The binder covered the N-terminal region of the NAC domain of Arabidopsis thaliana NAC domain-containing protein 19. This surface comprised a short strand, a helix bearing charged and polar side chains, and flanking loops rich in hydrophobic residues.

Target sequence: LPPGFRFYPTDEELMVQYLCRKAAGYDFSLQLIAEIDLYKFDPWVLPNKALFGEKEWYFFSPRDRKYPNGSRPNRVAGSGYWKATGTDKIISTEGQRVGIKKALVFYIGKAPKGTKTNWIMHEYRLIEPSRRNGSTKLDDWVLCRIYKK

Starting minibinder, 93 residues: SPDRKLLRLIEQRVRLPDGSERIVRITVTEERDEDGNIVIVAQLVISDLSGNSLFFIVLEAGRDDQLRAIRILIQMAKLFLRENYGVDVEIKI

Modelled complex:
Amino acid sequence: LPPGFRFYPTDEELMVQYLCRKAAGYDFSLQLIAEIDLYKFDPWVLPNKALFGEKEWYFFSPRDRKYPNGSRPNRVAGSGYWKATGTDKIISTEGQRVGIKKALVFYIGKAPKGTKTNWIMHEYRLIEPSRRNGSTKLDDWVLCRIYKK
Amino acid sequence: SPDRKLLRLIEQRVRLPDGSERIVRITVTEERDEDGNIVIVAQLVISDLSGNSLFFIVLEAGRDDQLRAIRILIQMAKLFLRENYGVDVEIKI
């Protein structure tokens, strides 16, 4: 992106325009959001792996097959772990629930004695397909926005 | 919203080699950010005739960057159409 421009989607736009399209198998050649296994890295190296961004960075990351609903309390990554914080937010479009937003904070070290950092992740995931009308499959990806507070 | 003002709308149909069509829509609005500063929000949507979004991007920029934002979005639309459908189009401001 040129200097002075900020990628500016809402939570609903991220869910509908990016994550839903990814789940539907739309693999257009002009890719804006990089694919990465986010849990293989410390968060401070992630900015260099994003396709763009100065203050926030976006990734598609593989969905945890053991905890597909994001219920795992601590998620090991790099030299630390991500810990969920606050209450999950349901994202809706046109009155219909489409996904869940989860906020996480990165800690250096081993749970539960890690040192809290200022790195924040918002994780977006689709709701289980059995709860939705139509043929939408459970997505293999989550969409993550990462920034330093 | 009373704080949102449409500054520009560009909309163009593009016919693909297989006979189907796509709609390229660029909008620019003037909005206020959380600090009360005036910003522009520029959006590109490429959709099919059923209304399915095939490409979407939204950018925030400073007040004086309207034409630069439009040119960037036109270039993105042209690149998307060329890379995915093999068409070259002209999109006029």
């Amino acid at each position: 992106l040129p200097p002075g421009f900020r990628f500016y989607p809402t939570d609903e736009e991220l869910m509908v325009q990016y994550l839903c399209r990814k789940a539907a198998g739309y693999d257009f050649s002009l890719q804006l959001i990089a694919e990465i296994d986010l849990y293989k890295f410390d968060p401070w190296v992630l900015p260099n792996k994003a396709l763009f961004g100065e203050k926030e960075w976006y990734f598609f990351s593989p969905r945890d097959r053991k905890y597909p609903n994001g219920s795992r309390p601590n998620r090991v990554a790099g030299s630390g772990y991500w810990k969920a914080t606050g209450t999950d937010k349901i994202i809706s479009t046109e009155g219909q629930r489409v996904g869940i937003k989860k906020a996480l904070v990165f800690y250096i070290g081993k749970a539960p004695k890690g040192t809290k950092t200022n790195w924040i992740m918002h994780e977006y995931r689709l709701i289980e397909p059995s709860r939705r009308n139509g043929s939408t499959k459970l997505d293999d990806w989550v969409l993550c926005r990462i920034y330093k507070k | 919203s009373p704080d949102r003002k449409l500054l520009r709308l560009i909309e163009q149909r593009v016919r693909l080699p297989d006979g189907s069509e796509r709609i390229v829509r660029i909008t620019v609005t003037e909005e206020r950010d959380e600090d009360g500063n005036i910003v522009i929000v520029a959006q590109l949507v490429i959709s099919d005739l059923s209304g399915n979004s095939l490409f979407f991007i939204v950018l925030e920029a400073g007040r004086d960057d309207q034409l630069r934002a439009i040119r960037i979005l036109i270039q993105m639309a042209k690149l998307f159409l060329r890379e995915n459908y093999g068409v070259d189009v002209e999109i006029k401001i």

The binder's fourth strand, residues 54 to 60, paired with the target strand at Arg6 and Tyr8, while its helix lay against target Pro2, Phe5, Phe28 and Leu30. All structures and changes in binding described here were computed, and none was checked by measurement. Each design was made from the best design so far, initially the starting sequence.

## Design 1: position 41

The variant with tyrosine in place of Val41 was predicted to be affinity-preserving. Both side chains, projecting from the binder's third strand, rested against target Tyr8, so the larger ring apparently added little to what valine supplied. Valine was kept.

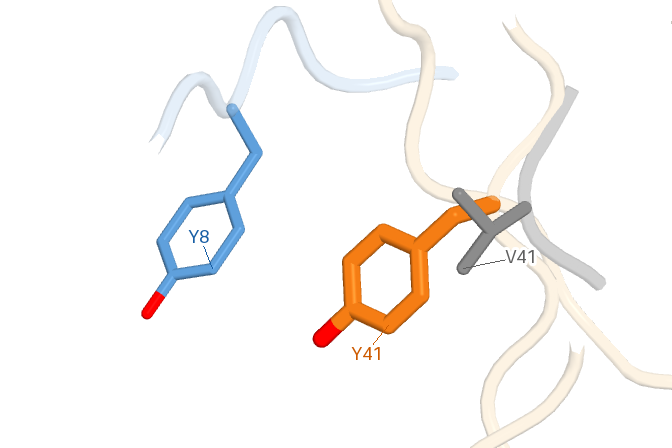
Tyrosine in place of Val41 beside target Tyr8, with the old side chain gray, the new one orange and target residues blue. Here and below, any dashes link polar atoms that lie close in one sampled model; the discussion ignores those that don't recur across predictions.

## Design 2: position 61

With lysine in place of Ala61, the binder was predicted to engage the target far less strongly than the best design so far. This loop alanine had sat against target Phe5, and the variant had no reliable bound arrangement. A long, charged side chain probably suited that aromatic contact poorly, and alanine stayed.

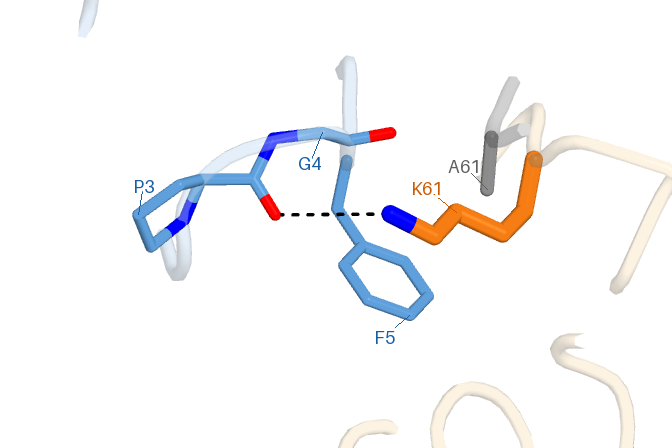
Lysine in place of Ala61, with target Pro3, Gly4 and Phe5.

## Design 3: positions 54, 56 and 60

Introduced together, tryptophan in place of Leu54 and glutamine in place of both Phe56 and Glu60 severely compromised predicted affinity. On the fourth strand, Leu54 had touched target Phe28, Phe56 had nestled against target Glu13, Gln17 and Tyr18, and Glu60 had formed a salt bridge with target Arg6. The new complex could not be modelled with confidence. Losing the phenyl ring was a plausible cause, though it was not tested alone, and all three substitutions were dropped.

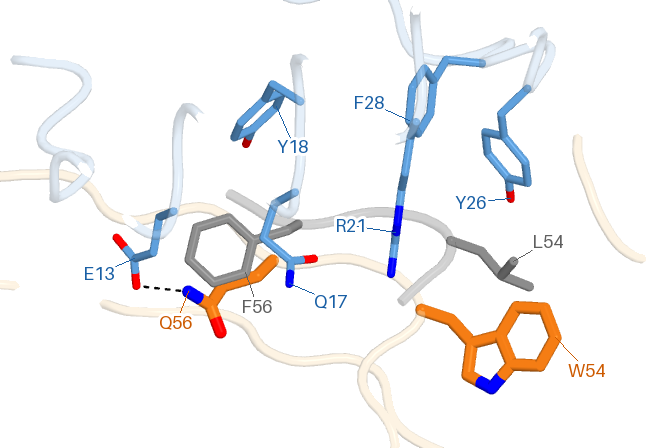
Glutamine in place of Phe56 and tryptophan in place of Leu54, with target Glu13, Gln17, Tyr18, Arg21, Tyr26 and Phe28.

## Design 4: position 59

Due to aspartate in place of Leu59, the modelled interaction was badly undermined. The leucine had made a hydrophobic contact from the fourth strand to target Leu1, and without it the binder's placement became uncertain. Burying a carboxylate in nonpolar surroundings is costly, which may explain the result. Leucine was retained.

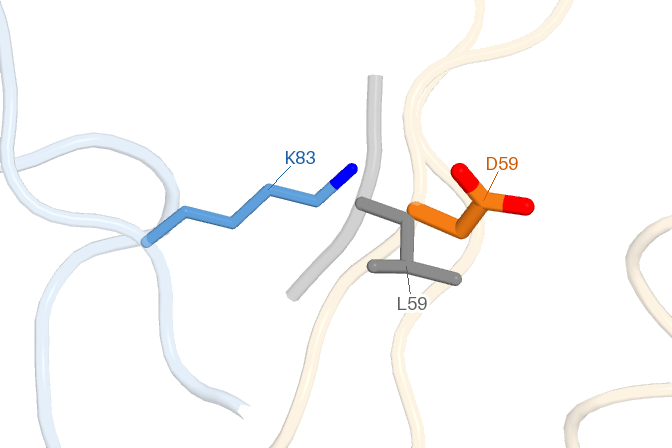
Aspartate in place of Leu59, with the old binder laid onto the new pose and target Lys83 drawn.

## Design 5: position 55

Introducing tyrosine in place of Phe55 left predicted affinity about unchanged. Phenylalanine had lain against target Leu30 and Leu32, whereas tyrosine only grazed target Arg21 and Leu30. New contacts, including binder Leu54 with target Tyr26, may have offset the looser packing. The substitution was not carried forward.

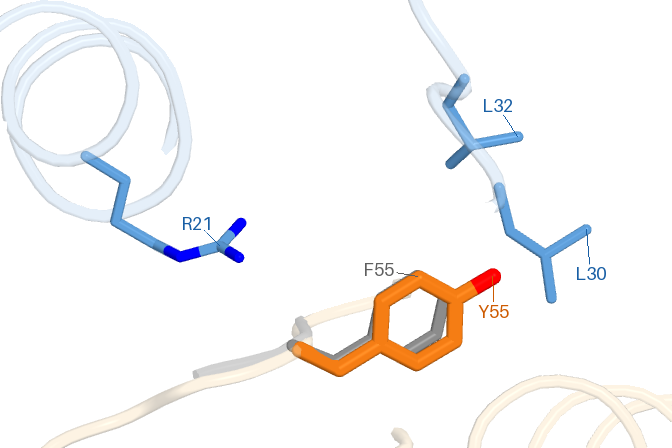
Tyrosine in place of Phe55, with target Arg21, Leu30 and Leu32.

## Design 6: position 53

With isoleucine in place of Ser53, the binder's hold was expected to loosen. This loop position traded a hydrogen bond to target Gln17 for packing and a backbone hydrogen bond with target Arg21. Binder Leu54 and Phe80 also lost contact with target Phe28, and binder Val58 stopped packing against target Tyr8. Those losses perhaps outweighed the local gain, and serine stayed.

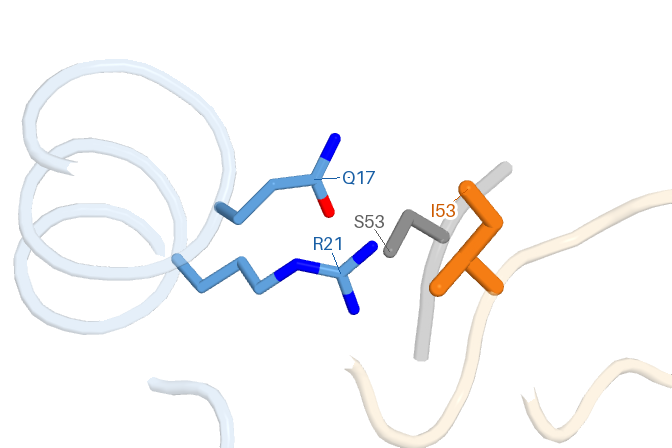
Isoleucine in place of Ser53, with target Gln17 and Arg21.

## Design 7: position 53

The variant with tyrosine in place of Ser53 was computed to preserve affinity. Tyrosine leaned on target Gln17 where serine had hydrogen-bonded, and gained a backbone hydrogen bond with target Arg21, while binder Phe56 lost its packing against target Tyr18. The exchange appeared roughly even and was not adopted.

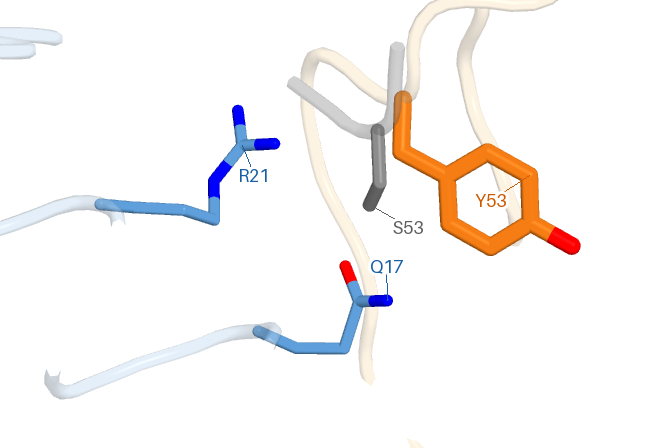
Tyrosine in place of Ser53, with target Gln17 and Arg21.

## Design 8: position 76

The binder with leucine in place of Met76 was predicted to engage the target about as strongly as the best design so far. From the binder's helix, methionine had only brushed target Leu1 and Leu30, and leucine brushed Leu30 alone. Little seemed to depend on this marginal contact, and methionine remained.

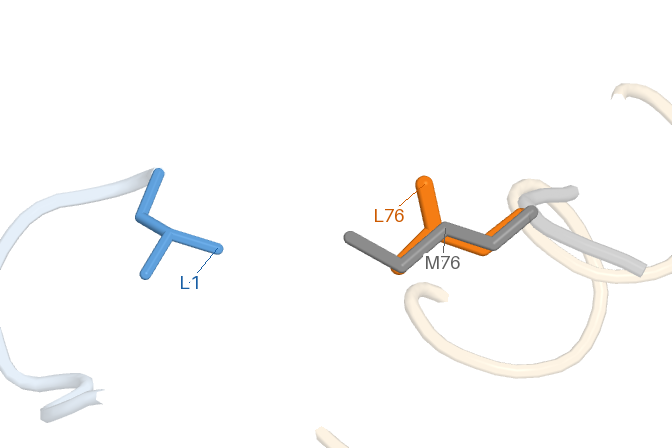
Leucine in place of Met76, with target Leu1.

## Design 9: position 54

Once introduced, proline in place of Leu54 greatly compromised computed affinity. Leucine had combined packing against target Phe28 with a backbone hydrogen bond to target Arg21, and the variant yielded no dependable complex. Proline restricts the backbone and lacks an amide hydrogen, so it may have distorted the start of the fourth strand. It was discarded.

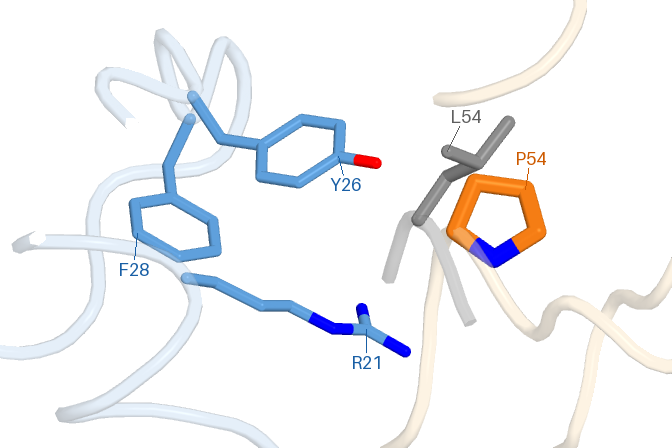
Proline in place of Leu54, with target Arg21, Tyr26 and Phe28.

## Design 10: positions 54 and 58

Owing to isoleucine in place of Leu54 and leucine in place of Val58, the predicted interaction was severely undermined. Leu54 had met target Arg21 and Phe28, while Val58 had fitted against target Tyr8 and Pro9. No trustworthy binding mode emerged. Both substitutions conserved hydrophobicity, which suggested a problem of shape at one or both sites, and neither was kept.

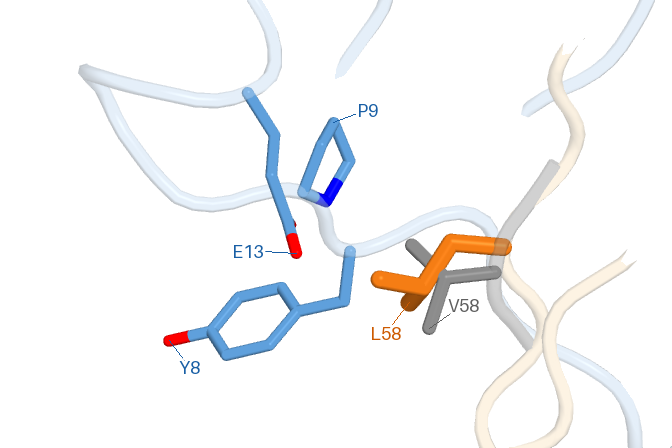
Leucine in place of Val58, with target Tyr8, Pro9 and Glu13.

## Design 11: positions 43 and 60

Introducing arginine in place of Gln43 and glutamine in place of Glu60 greatly increased predicted affinity. Gln43, on the third strand, had scarcely reached target Glu13, whereas the longer, positive arginine formed a salt bridge with it. Position 60 gave up its salt bridge to target Arg6 but kept the backbone pairing, and binder Glu34 took over as the charged partner.

Better charge matching probably outweighed the losses, which included the backbone hydrogen bond between binder Val58 and target Tyr8. Neither substitution was tested alone, and both entered the new best design so far.

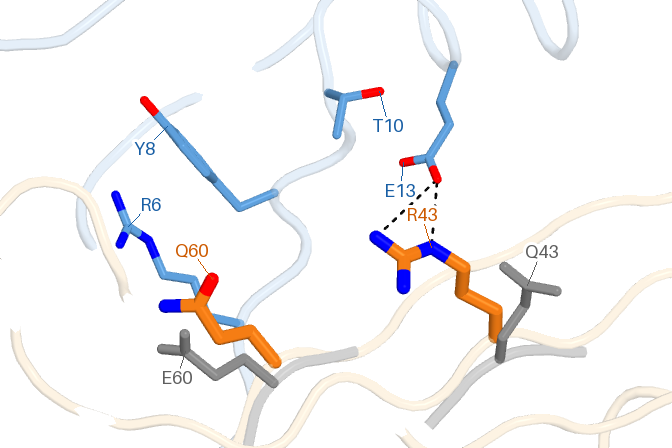
Glutamine in place of Glu60 and arginine in place of Gln43, with target Arg6, Tyr8, Thr10 and Glu13.

## Design 12: positions 43, 54 and 83

With lysine in place of Arg43, glutamate in place of Leu54 and glutamine in place of Glu83, the binder's hold was predicted to loosen. Lysine kept the salt bridge to target Glu13, glutamate kept the backbone hydrogen bond to target Arg21 and touched target Phe28, and glutamine hydrogen-bonded to target Ser29. These contacts did not explain the decline, although the lost bridge between binder Glu34 and target Arg6 may have contributed. The set was dropped.

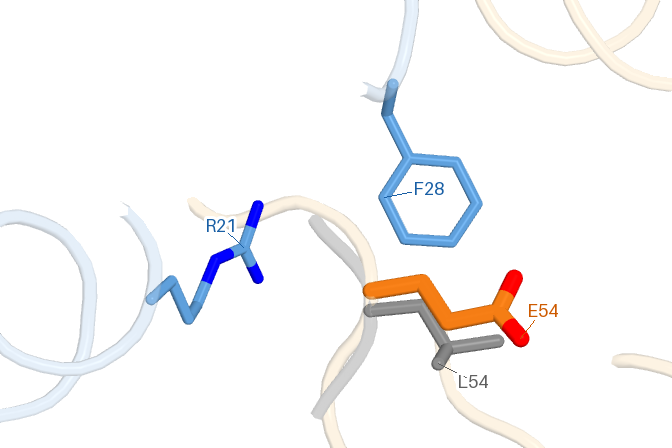
Glutamate in place of Leu54, with target Arg21 and Phe28.

## Design 13: position 58

The variant with proline in place of Val58 was predicted to be slightly affinity-enhancing. Valine had contacted target Phe7 and Pro9. Proline added packing against target Tyr8 and restored the backbone hydrogen bond to it, which proline can accept through its carbonyl. The ring may have fixed a backbone shape that suited this point in the strand, unlike at position 54. This became the best design so far.

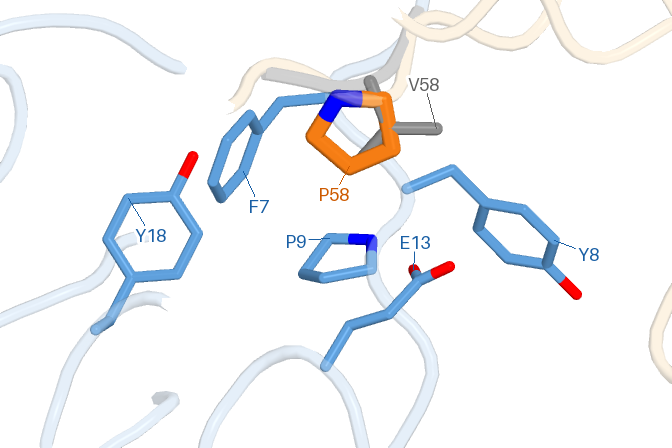
Proline in place of Val58, with target Phe7, Tyr8, Pro9, Glu13 and Tyr18.

## Design 14: position 53

In this newer background, the binder with isoleucine in place of Ser53 was modelled as engaging the target about as strongly as the best design so far. Packing against target Gln17 and Arg21, plus a backbone hydrogen bond to the latter, replaced serine's bond to Gln17. Contacts with target Phe28 survived this time, possibly explaining the difference from design 6. Serine was retained.

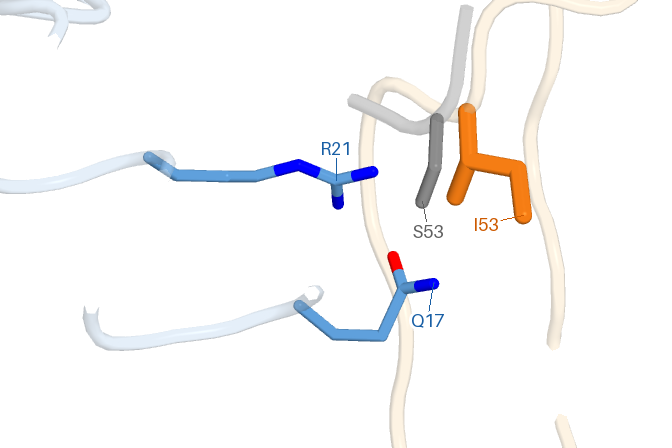
Isoleucine in place of Ser53, beside target Gln17 and Arg21.

## Design 15: positions 53 and 61

Introduced as a pair, isoleucine in place of Ser53 and valine in place of Ala61 conserved predicted affinity. Isoleucine rested on target Gln17 without serine's hydrogen bond, and valine met target Phe5 as alanine had. Set against the lysine result, this suggested that position 61 had room for a modestly larger nonpolar group. Neither substitution was adopted.

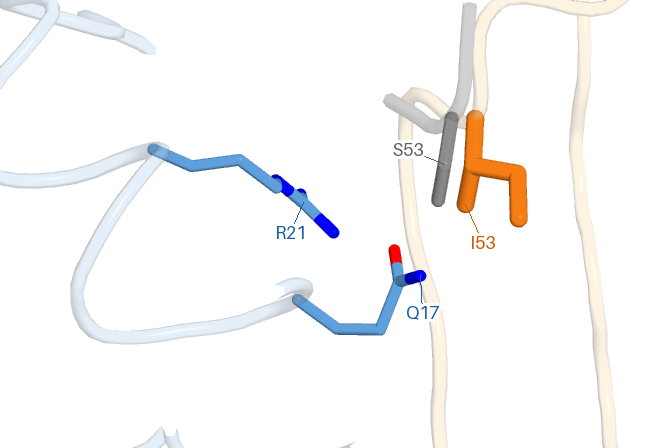
Isoleucine in place of Ser53, shown with target Gln17 and Arg21.

## Design 16: positions 43 and 69

Due to threonine in place of Arg43 and methionine in place of Ala69, the computed interaction was undermined. The short, neutral threonine lost the salt bridge to target Glu13 and found no lasting partner, while methionine maintained the binder helix's contact with target Phe5. The missing bridge was the likelier cause, though crowding by methionine could not be excluded. Both were set aside.

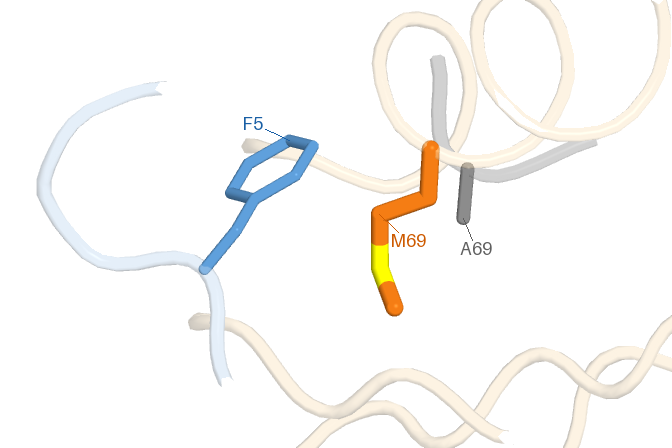
Methionine in place of Ala69, with target Phe5.

## Design 17: positions 53, 57 and 72

Introducing isoleucine in place of Ser53, leucine in place of Ile57 and tyrosine in place of Ile72 increased predicted affinity. On the binder's helix, Ile72 had covered target Pro2 and Phe5, and the broader tyrosine reached target Leu1 as well. Strand position 57 shifted from target Leu32 to Phe7, while Ile53 gave up serine's hydrogen bond and made only glancing contacts. Binder Arg68 also gained a hydrogen bond to the backbone of target Pro3.

Since Ile53 alone had been neutral in this background, the gain probably involved position 57, position 72 or both. All three substitutions were carried into the new best design so far.

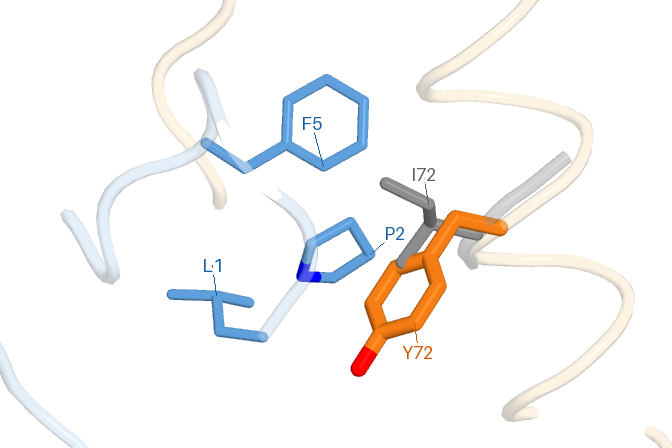
Tyrosine in place of Ile72, with target Leu1, Pro2 and Phe5.

## Design 18: positions 65, 68 and 83

With leucine in place of Asp65, glutamate in place of Arg68 and asparagine in place of Glu83, the binder's grip was expected to hold. Leucine settled against target Gly4 and Phe5, where aspartate had made little contact. Glutamate lost arginine's hydrogen bond to target Pro3 and most of its contact with Phe5, and asparagine exchanged a backbone hydrogen bond with target Ser29 for packing. Gains and losses seemed to cancel, and none of the three was kept.

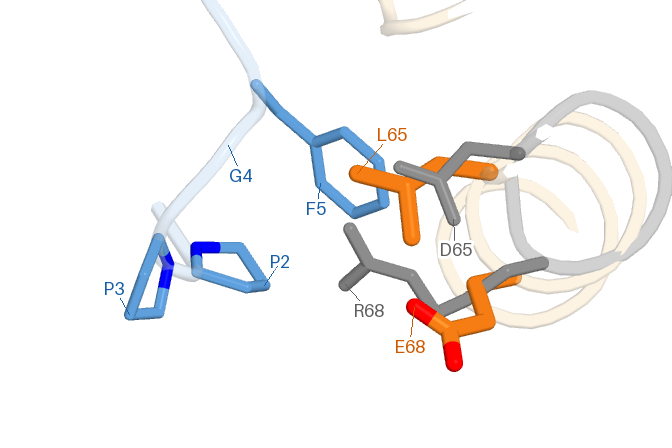
Glutamate in place of Arg68 and leucine in place of Asp65, with target Pro2, Pro3, Gly4 and Phe5.

## The overall best design

Design 17 ranked highest, with predicted binding far better than that of the starting design.

Its sequence: SPDRKLLRLIEQRVRLPDGSERIVRITVTEERDEDGNIVIVARLVISDLSGNILFFLPLQAGRDDQLRAIRYLIQMAKLFLRENYGVDVEIKI

It differed from the start in carrying Arg43, Ile53, Leu57, Pro58, Gln60 and Tyr72, and its interface was modelled with confidence.

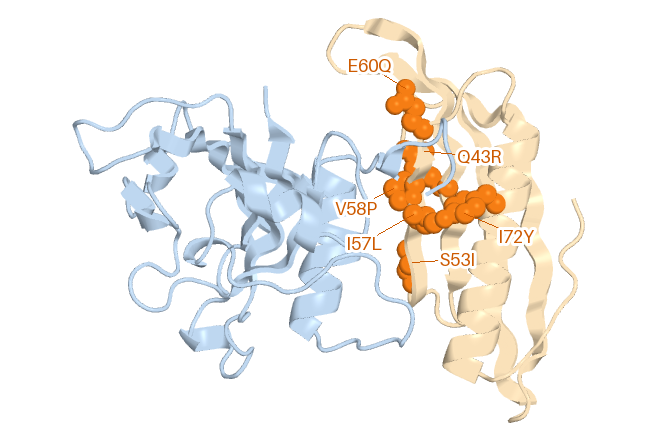
The whole final complex, with the target pale blue, the binder pale orange and the side chains that differ from the start as orange spheres.

## What the predictions favored

The predictions favored a binder strand paired with the backbone of target Arg6 and Tyr8 through positions 60 and 58, with proline slightly preferred to valine at 58. Hydrophobic side chains lined that strand: Leu54 against target Phe28, Phe55 against target Leu30 and Leu32, Phe56 against the target helix, Leu57 against target Phe7 and Leu59 against target Leu1.

They also favored positive charge facing target Glu13, supplied by binder Arg43 and Arg4 in the best design. The largest predicted gain came when Arg43 arrived together with neutral Gln60. Around target Phe5, the preferred arrangement combined small nonpolar binder residues at 61 and 69 with an aromatic ring at 72. Farther along the binder's helix, Leu79 and Phe80 covered the target patch formed by Phe28 and Leu30.

The changes to avoid, by these predictions, were charge at the nonpolar binder positions 59 and 61 and proline at 54. Every design that replaced Leu54 fared worse, as did those that removed Phe56 or Arg43, although most carried several substitutions. The replacements tried alone at binder positions 41, 53, 55 and 76 offered no predicted advantage.